# Reading a minibinder's interface with phosphoenolpyruvate--glycerone phosphotransferase

The target, phosphoenolpyruvate--glycerone phosphotransferase from Bacillota (possibly one domain of it): MSKPFGVLLASHVEELAFGVYKLLKESATNTPLTYAGGTDEGNIGSSFDKIMQAVEENEADHIYAFYDLGSAKMTLEMVSEMCDKSIEIVDCAFIEGAFTASVLINGGNEKEAIDKQLTPLKIK

The starting minibinder, 77 residues long: SNYSKRTKAFVGGVAVAMLNIIKKNSAKEAERQIRKILKGFPKLFSPELAYLLLEALKEEDKEKAKEILEKIIKEAQ

Structure prediction before any mutation:
Amino acid sequence: MSKPFGVLLASHVEELAFGVYKLLKESATNTPLTYAGGTDEGNIGSSFDKIMQAVEENEADHIYAFYDLGSAKMTLEMVSEMCDKSIEIVDCAFIEGAFTASVLINGGNEKEAIDKQLTPLKIK
Amino acid sequence: SNYSKRTKAFVGGVAVAMLNIIKKNSAKEAERQIRKILKGFPKLFSPELAYLLLEALKEEDKEKAKEILEKIIKEAQ
């Protein structure tokens, strides 16, 4: 059975993405959650292939994607253009936005309720 | 400051998530899920508020738990 919403974490550092993943998975057990961090070689940076795989492995129909730095955002944008999945790149504080979305999704909230709580967390 | 406003929004948004958990679940299941949220972010509420919230759910007093969360949400606005 497909899940309506999920979360993707995109970081320049694989260990940071994994650490946030662990935190969210504990608090939001049933939320479709995937992550990507670092280059293909495991260095600081981003990888189109890693992010694409994280999108494809995510069970959700609509993915809220959170990022830590601008080049991860650029990679997310490229993946979004080449992927058929619905991806919404969210310009929120990375941890707070991902946490808020994950716990609301885990609770079965509608998109409007999720978006309402993400709005004041956006970086302007 | 933008940091103070953002912190309030974060606390309020998670409190909304908790309120919905209480509405959709038994008090015991709500307590279990809310403990997991607080474990992920232990300083989300003061220790006193976290204790009162969890104790209310442990005693199956969903109305008191909702009242605590509604106050948090109101103060976050």

The site is mostly helical. It includes the target's nonpolar L23, I95, F99, V103, L104, P120 and L121, its polar E26, S27, E96 and Q117, and a loop bearing G108 and N109. The binder meets it with helices 1 and 2.

All structures and outcomes here are computed predictions, untested by experiment. Each step is compared with the working design, the best so far, and its replacements are kept only if it ranks higher. Every replacement is in the binder.

## Y51F

What happens when Y51, in helix 3, loses its hydroxyl group?

The design ranks about the same, and Y51 stays. Neither tyrosine nor phenylalanine makes steady contact with the target, so the hydroxyl seems to matter little to the interface.

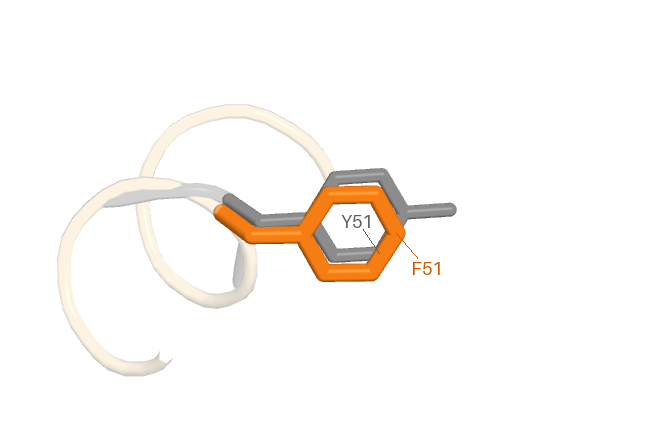
Y51F has no target residue near enough to draw; close-ups show old side chains in gray, new ones in orange and target residues in blue. In every panel, a dashed line is a polar contact in that particular model; the text counts only contacts that most of the models share.

## Q33H and I37M

How does helix 2 respond to histidine at 33 and methionine at 37?

The pair ranks much lower, with no reliable pose. Beforehand, Q33 only grazes target N106, while I37 packs against target F99 and V103. Exchanging that branched side chain for a longer, flexible one may spoil the fit, though Q33H could also contribute.

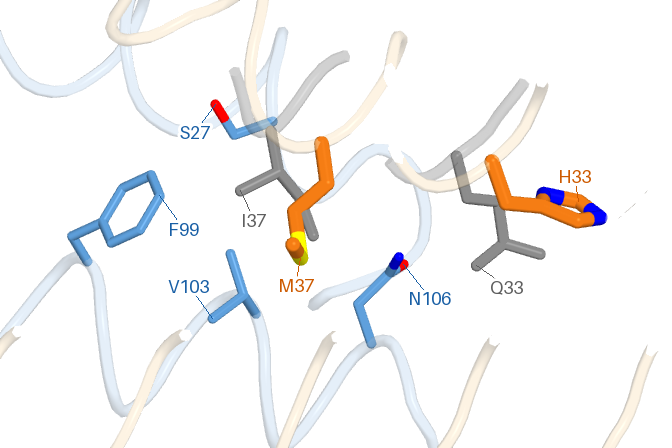
I37M and Q33H with target S27, F99, V103 and N106.

## G13A and V14I

What comes of adding a carbon to each of two neighbors in helix 1?

The design ranks lower, and its placement becomes uncertain. In the working design, G13 lies just within reach of target L104 and Q117, and V14 rests on target F99. The helix may sit too close for extra bulk, but either replacement could be responsible.

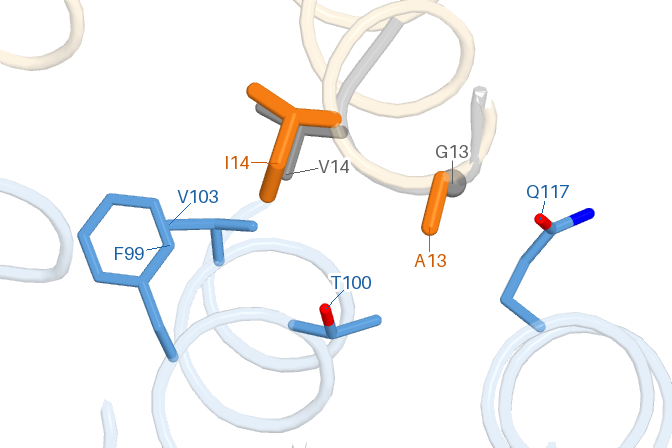
V14I and G13A with target F99, T100, V103 and Q117.

## P42I and K43A

How do isoleucine and alanine fare in place of helix 2's P42 and K43?

They rank higher, and both enter the working design. Neither position touches the target steadily, before or after, so contacts do not explain the gain. Removing a proline and adding helix-friendly alanine might settle the local backbone.

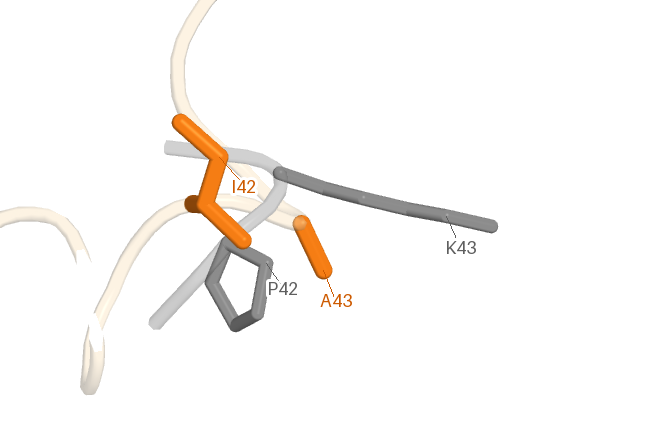
P42I and K43A, with no target residue near enough to draw.

## A56S

What does a hydroxyl group at position 56 of helix 3 do?

This step ranks higher and is kept. Neither alanine nor serine has a steady target contact, but the interface shifts elsewhere. The backbones of binder I37 and G40 gain hydrogen bonds to target S27. Binder F10 trades target F99 for L121, which binder A9 leaves, and binder K24 loses its bond to target G108. The effect appears indirect, perhaps a small reseating of the helices.

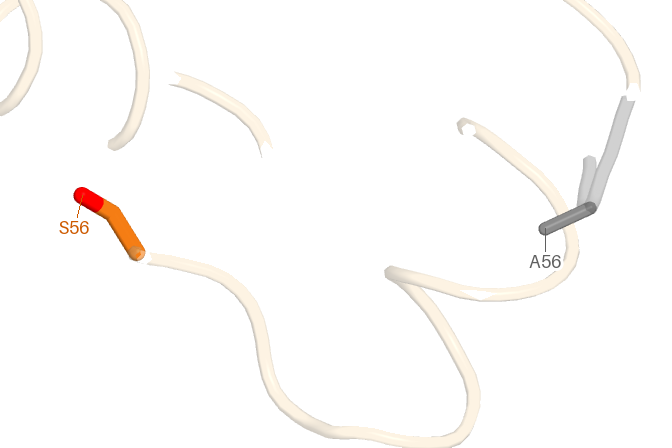
A56S, with the old binder laid onto the new pose and no target residue near enough to draw.

## V16D

What follows when V16, in helix 1, becomes an acid?

The design ranks much lower. Valine packs against target Q117, whereas aspartate hydrogen-bonds to it. Binder A17 also loses target V103, although binder F10 regains F99. The new bond probably cannot repay the cost of lost nonpolar packing and a partly buried charge.

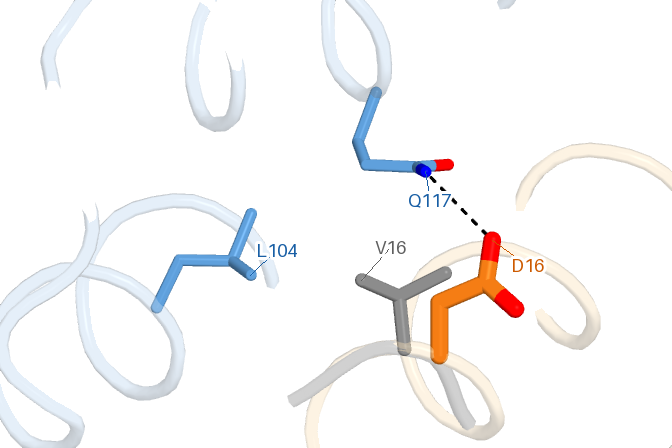
V16D with target L104 and Q117.

## N20Q and G40M

How does the design fare with glutamine at 20 in helix 1 and methionine at 40 in helix 2?

It ranks far lower. Q20 packs on target N109, which N20 only brushes, and binder K24 regains its bond to target G108. M40 lies against target L23, E26 and S27, but the backbone bonds from binder positions 36, 37 and 40 to S27 vanish, as does binder K39's packing on E26. A side chain at 40 plausibly pushes helix 2 away, though it is not tested alone.

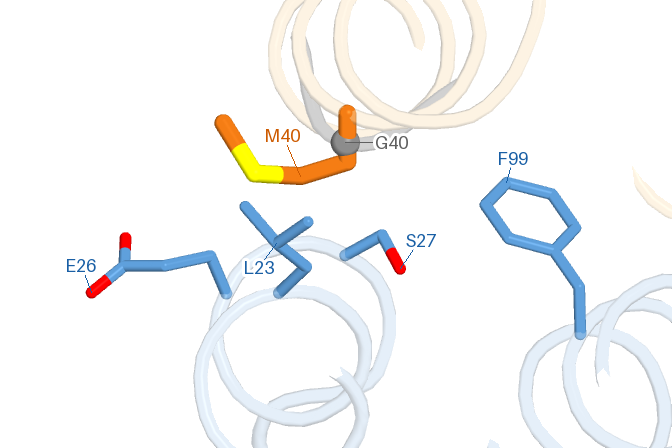
G40M with target L23, E26, S27 and F99.

## F41N

What is the effect of exchanging helix 2's F41 for a small amide?

The result ranks much lower. F41 packs on target F99, while asparagine merely skims target S27. Binder A43 and L44 also lose target L23, and helix 1 rearranges its contacts. The ring likely anchors helix 2 on a nonpolar surface that asparagine cannot cover.

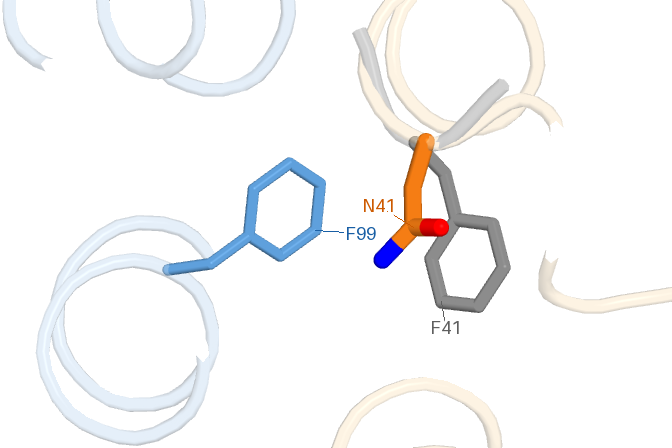
F41N with target F99.

## A9S and F45Y

What if A9 in helix 1 and F45 in helix 2 each gain a hydroxyl?

Together they rank far lower. Serine keeps alanine's contact with target P120. F45 packs on target I95, E96 and F99, but tyrosine substitutes a hydrogen bond to E96, and binder F41 and A43 lose target F99 and L23, respectively. Disturbed packing around 45 is the likelier cause, without excluding A9S.

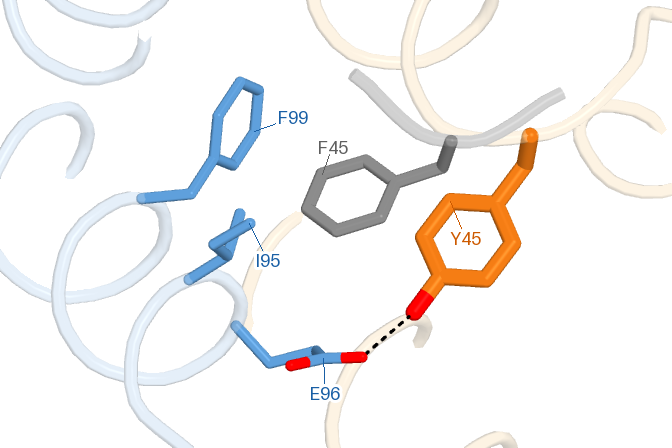
F45Y with target I95, E96 and F99.

## F10Y and F45M

How do tyrosine at 10 in helix 1 and methionine at 45 in helix 2 compare with the phenylalanines?

They rank much lower, and no dependable pose emerges. F10 had packed on target E96 and L121, and F45 on target I95, E96 and F99. Both spots may suit a flat, nonpolar ring, but the two effects cannot be separated.

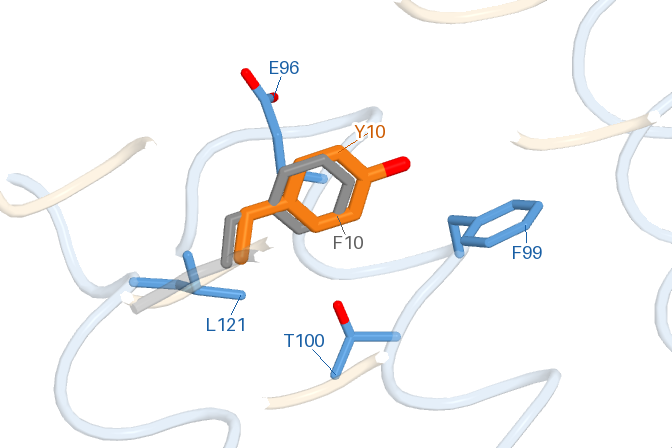
F10Y with target E96, F99, T100 and L121.

## F10I and Q33N

What happens with isoleucine at 10 and a shorter amide at 33?

The design ranks lower. I10 still meets target E96 and L121, and N33, like Q33, hardly reaches target N106. Binder I37 loses target S27 and F99, and binder K24 loses target G107. New contacts, including a bond from binder K36 to target T29, apparently do not compensate. Isoleucine may fill the ring's space poorly, although Q33N could share the cost.

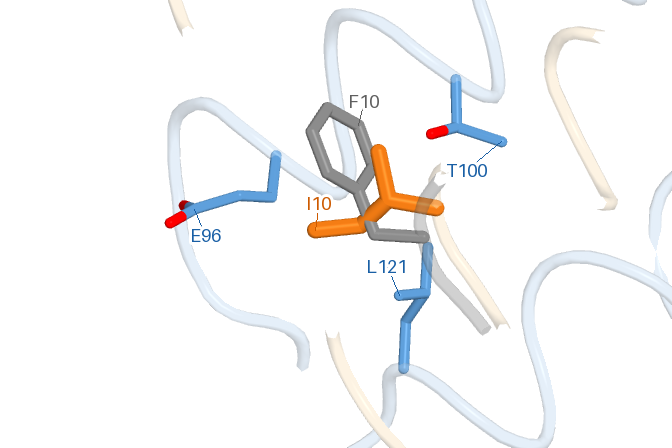
F10I with target E96, T100 and L121.

## K64M and A76R

What results from removing a positive charge at 64 and adding one at 76, both in helix 4?

The pair ranks higher and joins the working design. Neither position has a steady partner on the target in either form. Contacts leave the gain unexplained, and neither replacement can take sole credit.

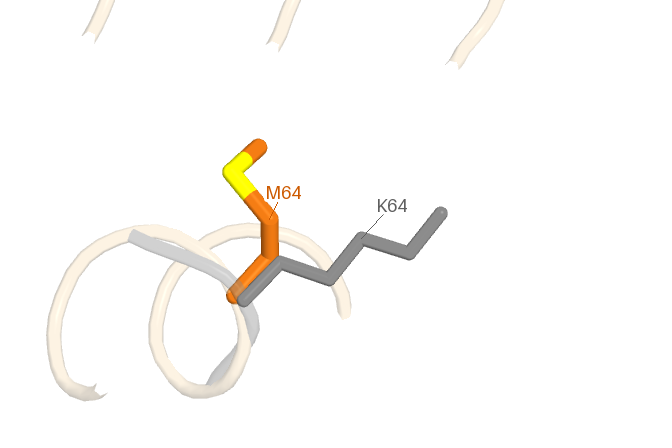
K64M, with no target residue near enough to draw.

## K36Q and L44F

How does helix 2 take glutamine at 36 and phenylalanine at 44?

This version ranks far lower. The backbone bond from position 36 to target S27 survives. L44 packs on target L23, I95 and F99; phenylalanine additionally reaches target V20 and L24, but binder F45 loses F99. The ring may crowd its neighbor despite touching more of the target, and losing K36's charge could also matter.

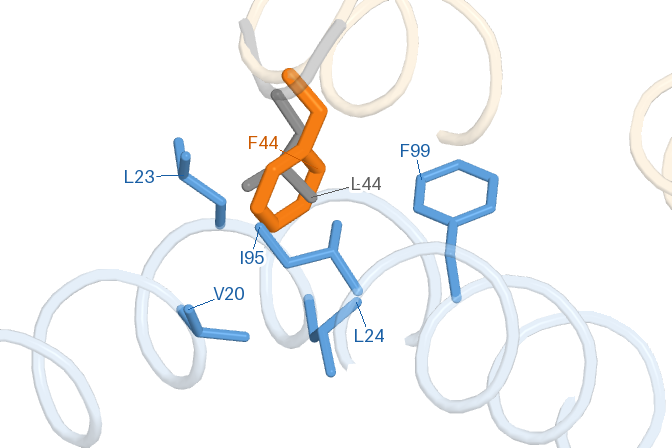
L44F with target V20, L23, L24, I95 and F99.

## L19E and K24R

Where do glutamate at 19 and arginine at 24, in helix 1, leave the design?

It ranks higher, and both are carried forward. Position 19 has no steady target contact either way. K24 hydrogen-bonds to the backbone of target G107, whereas R24 bonds to target N109. Arginine's broad, hydrogen-donating tip may suit this loop, and glutamate may suit a position off the interface; their shares are unknown.

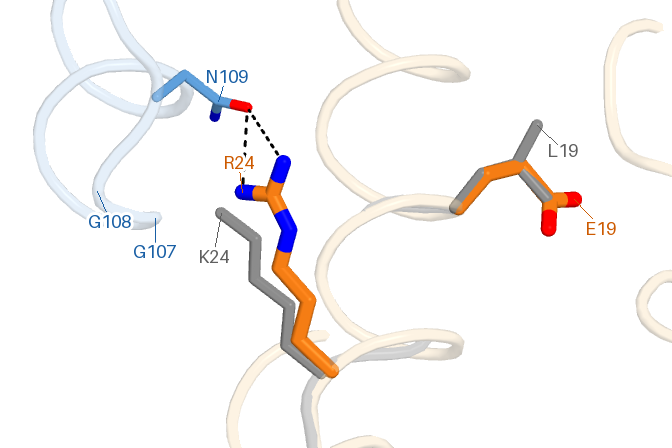
K24R and L19E with target G107, G108 and N109.

## K71E

What does reversing the charge at 71, in helix 4, do?

The ranking is essentially unchanged, so K71 remains. Neither residue engages the target steadily, which fits the indifference to charge here.

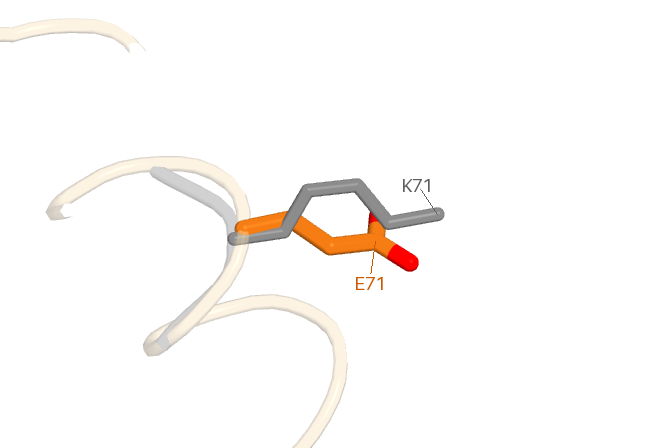
K71E, with no target residue near enough to draw.

## A17V

How does valine compare with alanine at 17 in helix 1?

It ranks much lower. Both pack on target V103 and L104, but with valine, binder V16 loses target Q117, and binder N20 and R24 lose their bonds to target N109. The added methyl groups probably prop the helix away from the surface.

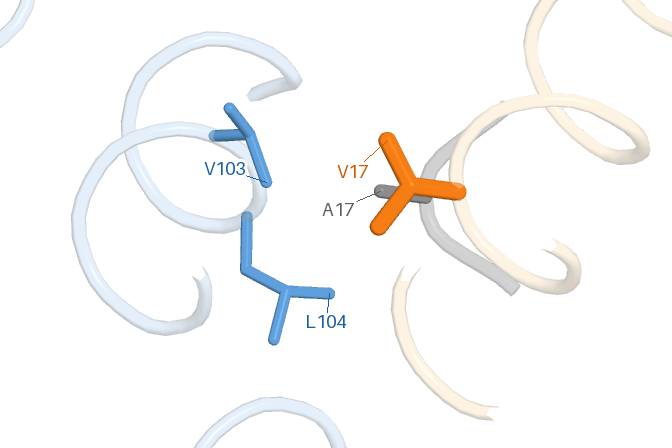
A17V with target V103 and L104.

## I37T and G40L

What comes of threonine at 37 and leucine at 40 in helix 2?

The design ranks far lower and cannot be placed with confidence. Previously, both backbones bond to target S27, and I37 packs on target F99 and V103. Threonine brings polarity to that nonpolar patch, while leucine, like methionine earlier, may obstruct the close approach glycine allows. Either could be responsible.

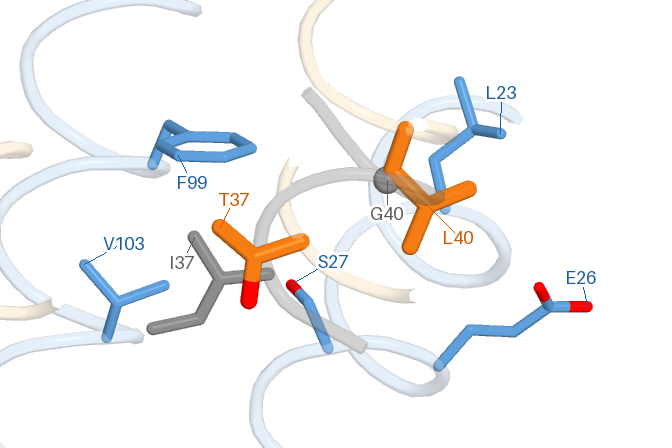
G40L and I37T with target L23, E26, S27, F99 and V103.

## V14L and N20Y

How does helix 1 respond to leucine at 14 and tyrosine at 20?

The pair ranks much lower. L14 adds target V103 to valine's contact with F99, and Y20 replaces asparagine's hydrogen bond to target N109 with packing on L104 and N109. Meanwhile, binder A17 loses V103 and binder F45 loses F99. Crowding would fit the earlier V14I and N20Q steps too, though none of these replacements is isolated.

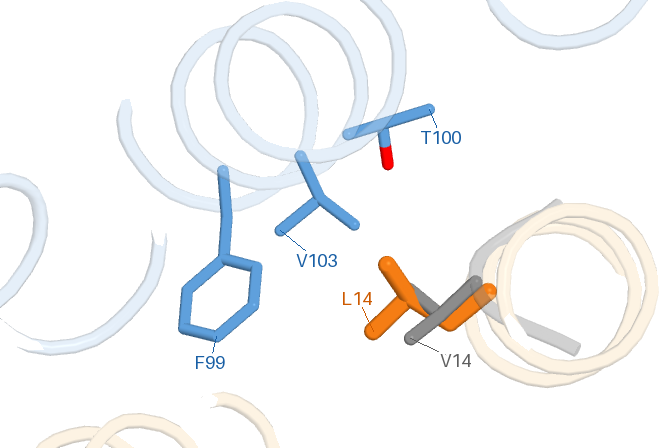
V14L with target F99, T100 and V103.

## F10M and I37V

What follows from methionine at 10 and valine at 37?

This combination ranks far lower. M10 keeps target E96 and L121 but misses F10's contact with F99. V37 retains target F99 and V103 but loses the backbone bond to S27, and binder R24 switches from target N109 to G108. Both replacements may leave the nonpolar patch less well filled.

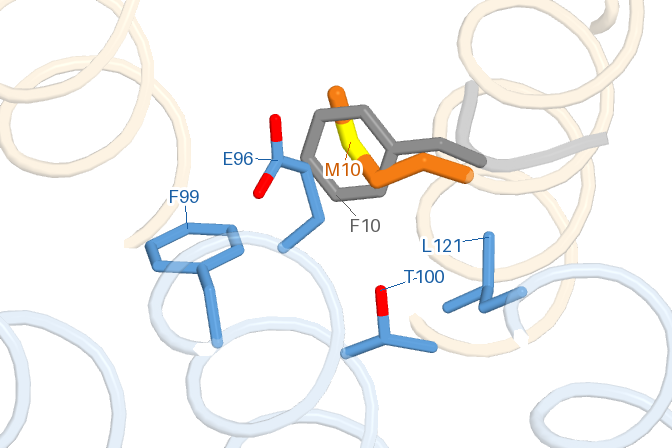
F10M with target E96, F99, T100 and L121.

## What this target wants from a binder

The best design carries L19E, K24R, P42I, K43A, A56S, K64M and A76R. It ranks far higher than the start, with a confidently predicted interface.

Its sequence: SNYSKRTKAFVGGVAVAMENIIKRNSAKEAERQIRKILKGFIALFSPELAYLLLESLKEEDKEMAKEILEKIIKERQ

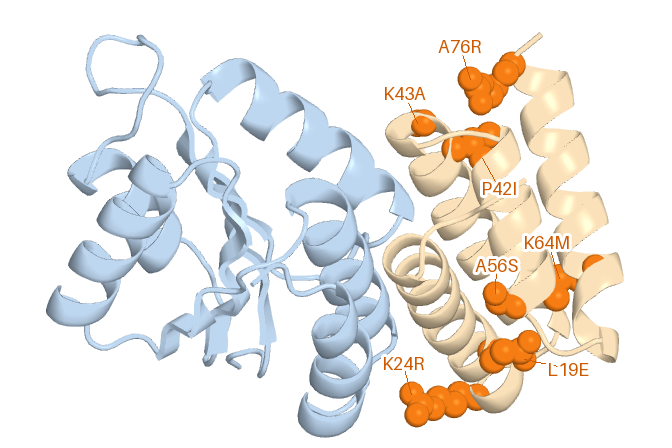
The final complex, with the target pale blue, the binder pale orange and side chains that differ from the start as orange spheres.

The predictions favor a close-fitting nonpolar core around target F99, made of binder F10, V14, I37, F41, L44 and F45. They favor keeping phenylalanine at 10, 41 and 45 and the existing aliphatic shapes at 14, 37 and 44, although only F41 is tested alone. Binder V16 suits target Q117, and small residues suit the tight approaches: A17 against target V103 and L104, and probably G13 and G40.

Around the core, the favored design bonds helix 2's backbone to target S27, pairs binder K39 with target E26 in a salt bridge, and directs binder N20 and R24 to target N109. Binder R6, A9 and A43 add packing on target L121, P120 and L23, respectively.

The predictions argue against extra bulk at tight positions and polar groups in place of nonpolar packing, even when these create new contacts. They favor preserving the core while exploring the interface's rim and the rest of the binder, where all the retained replacements lie.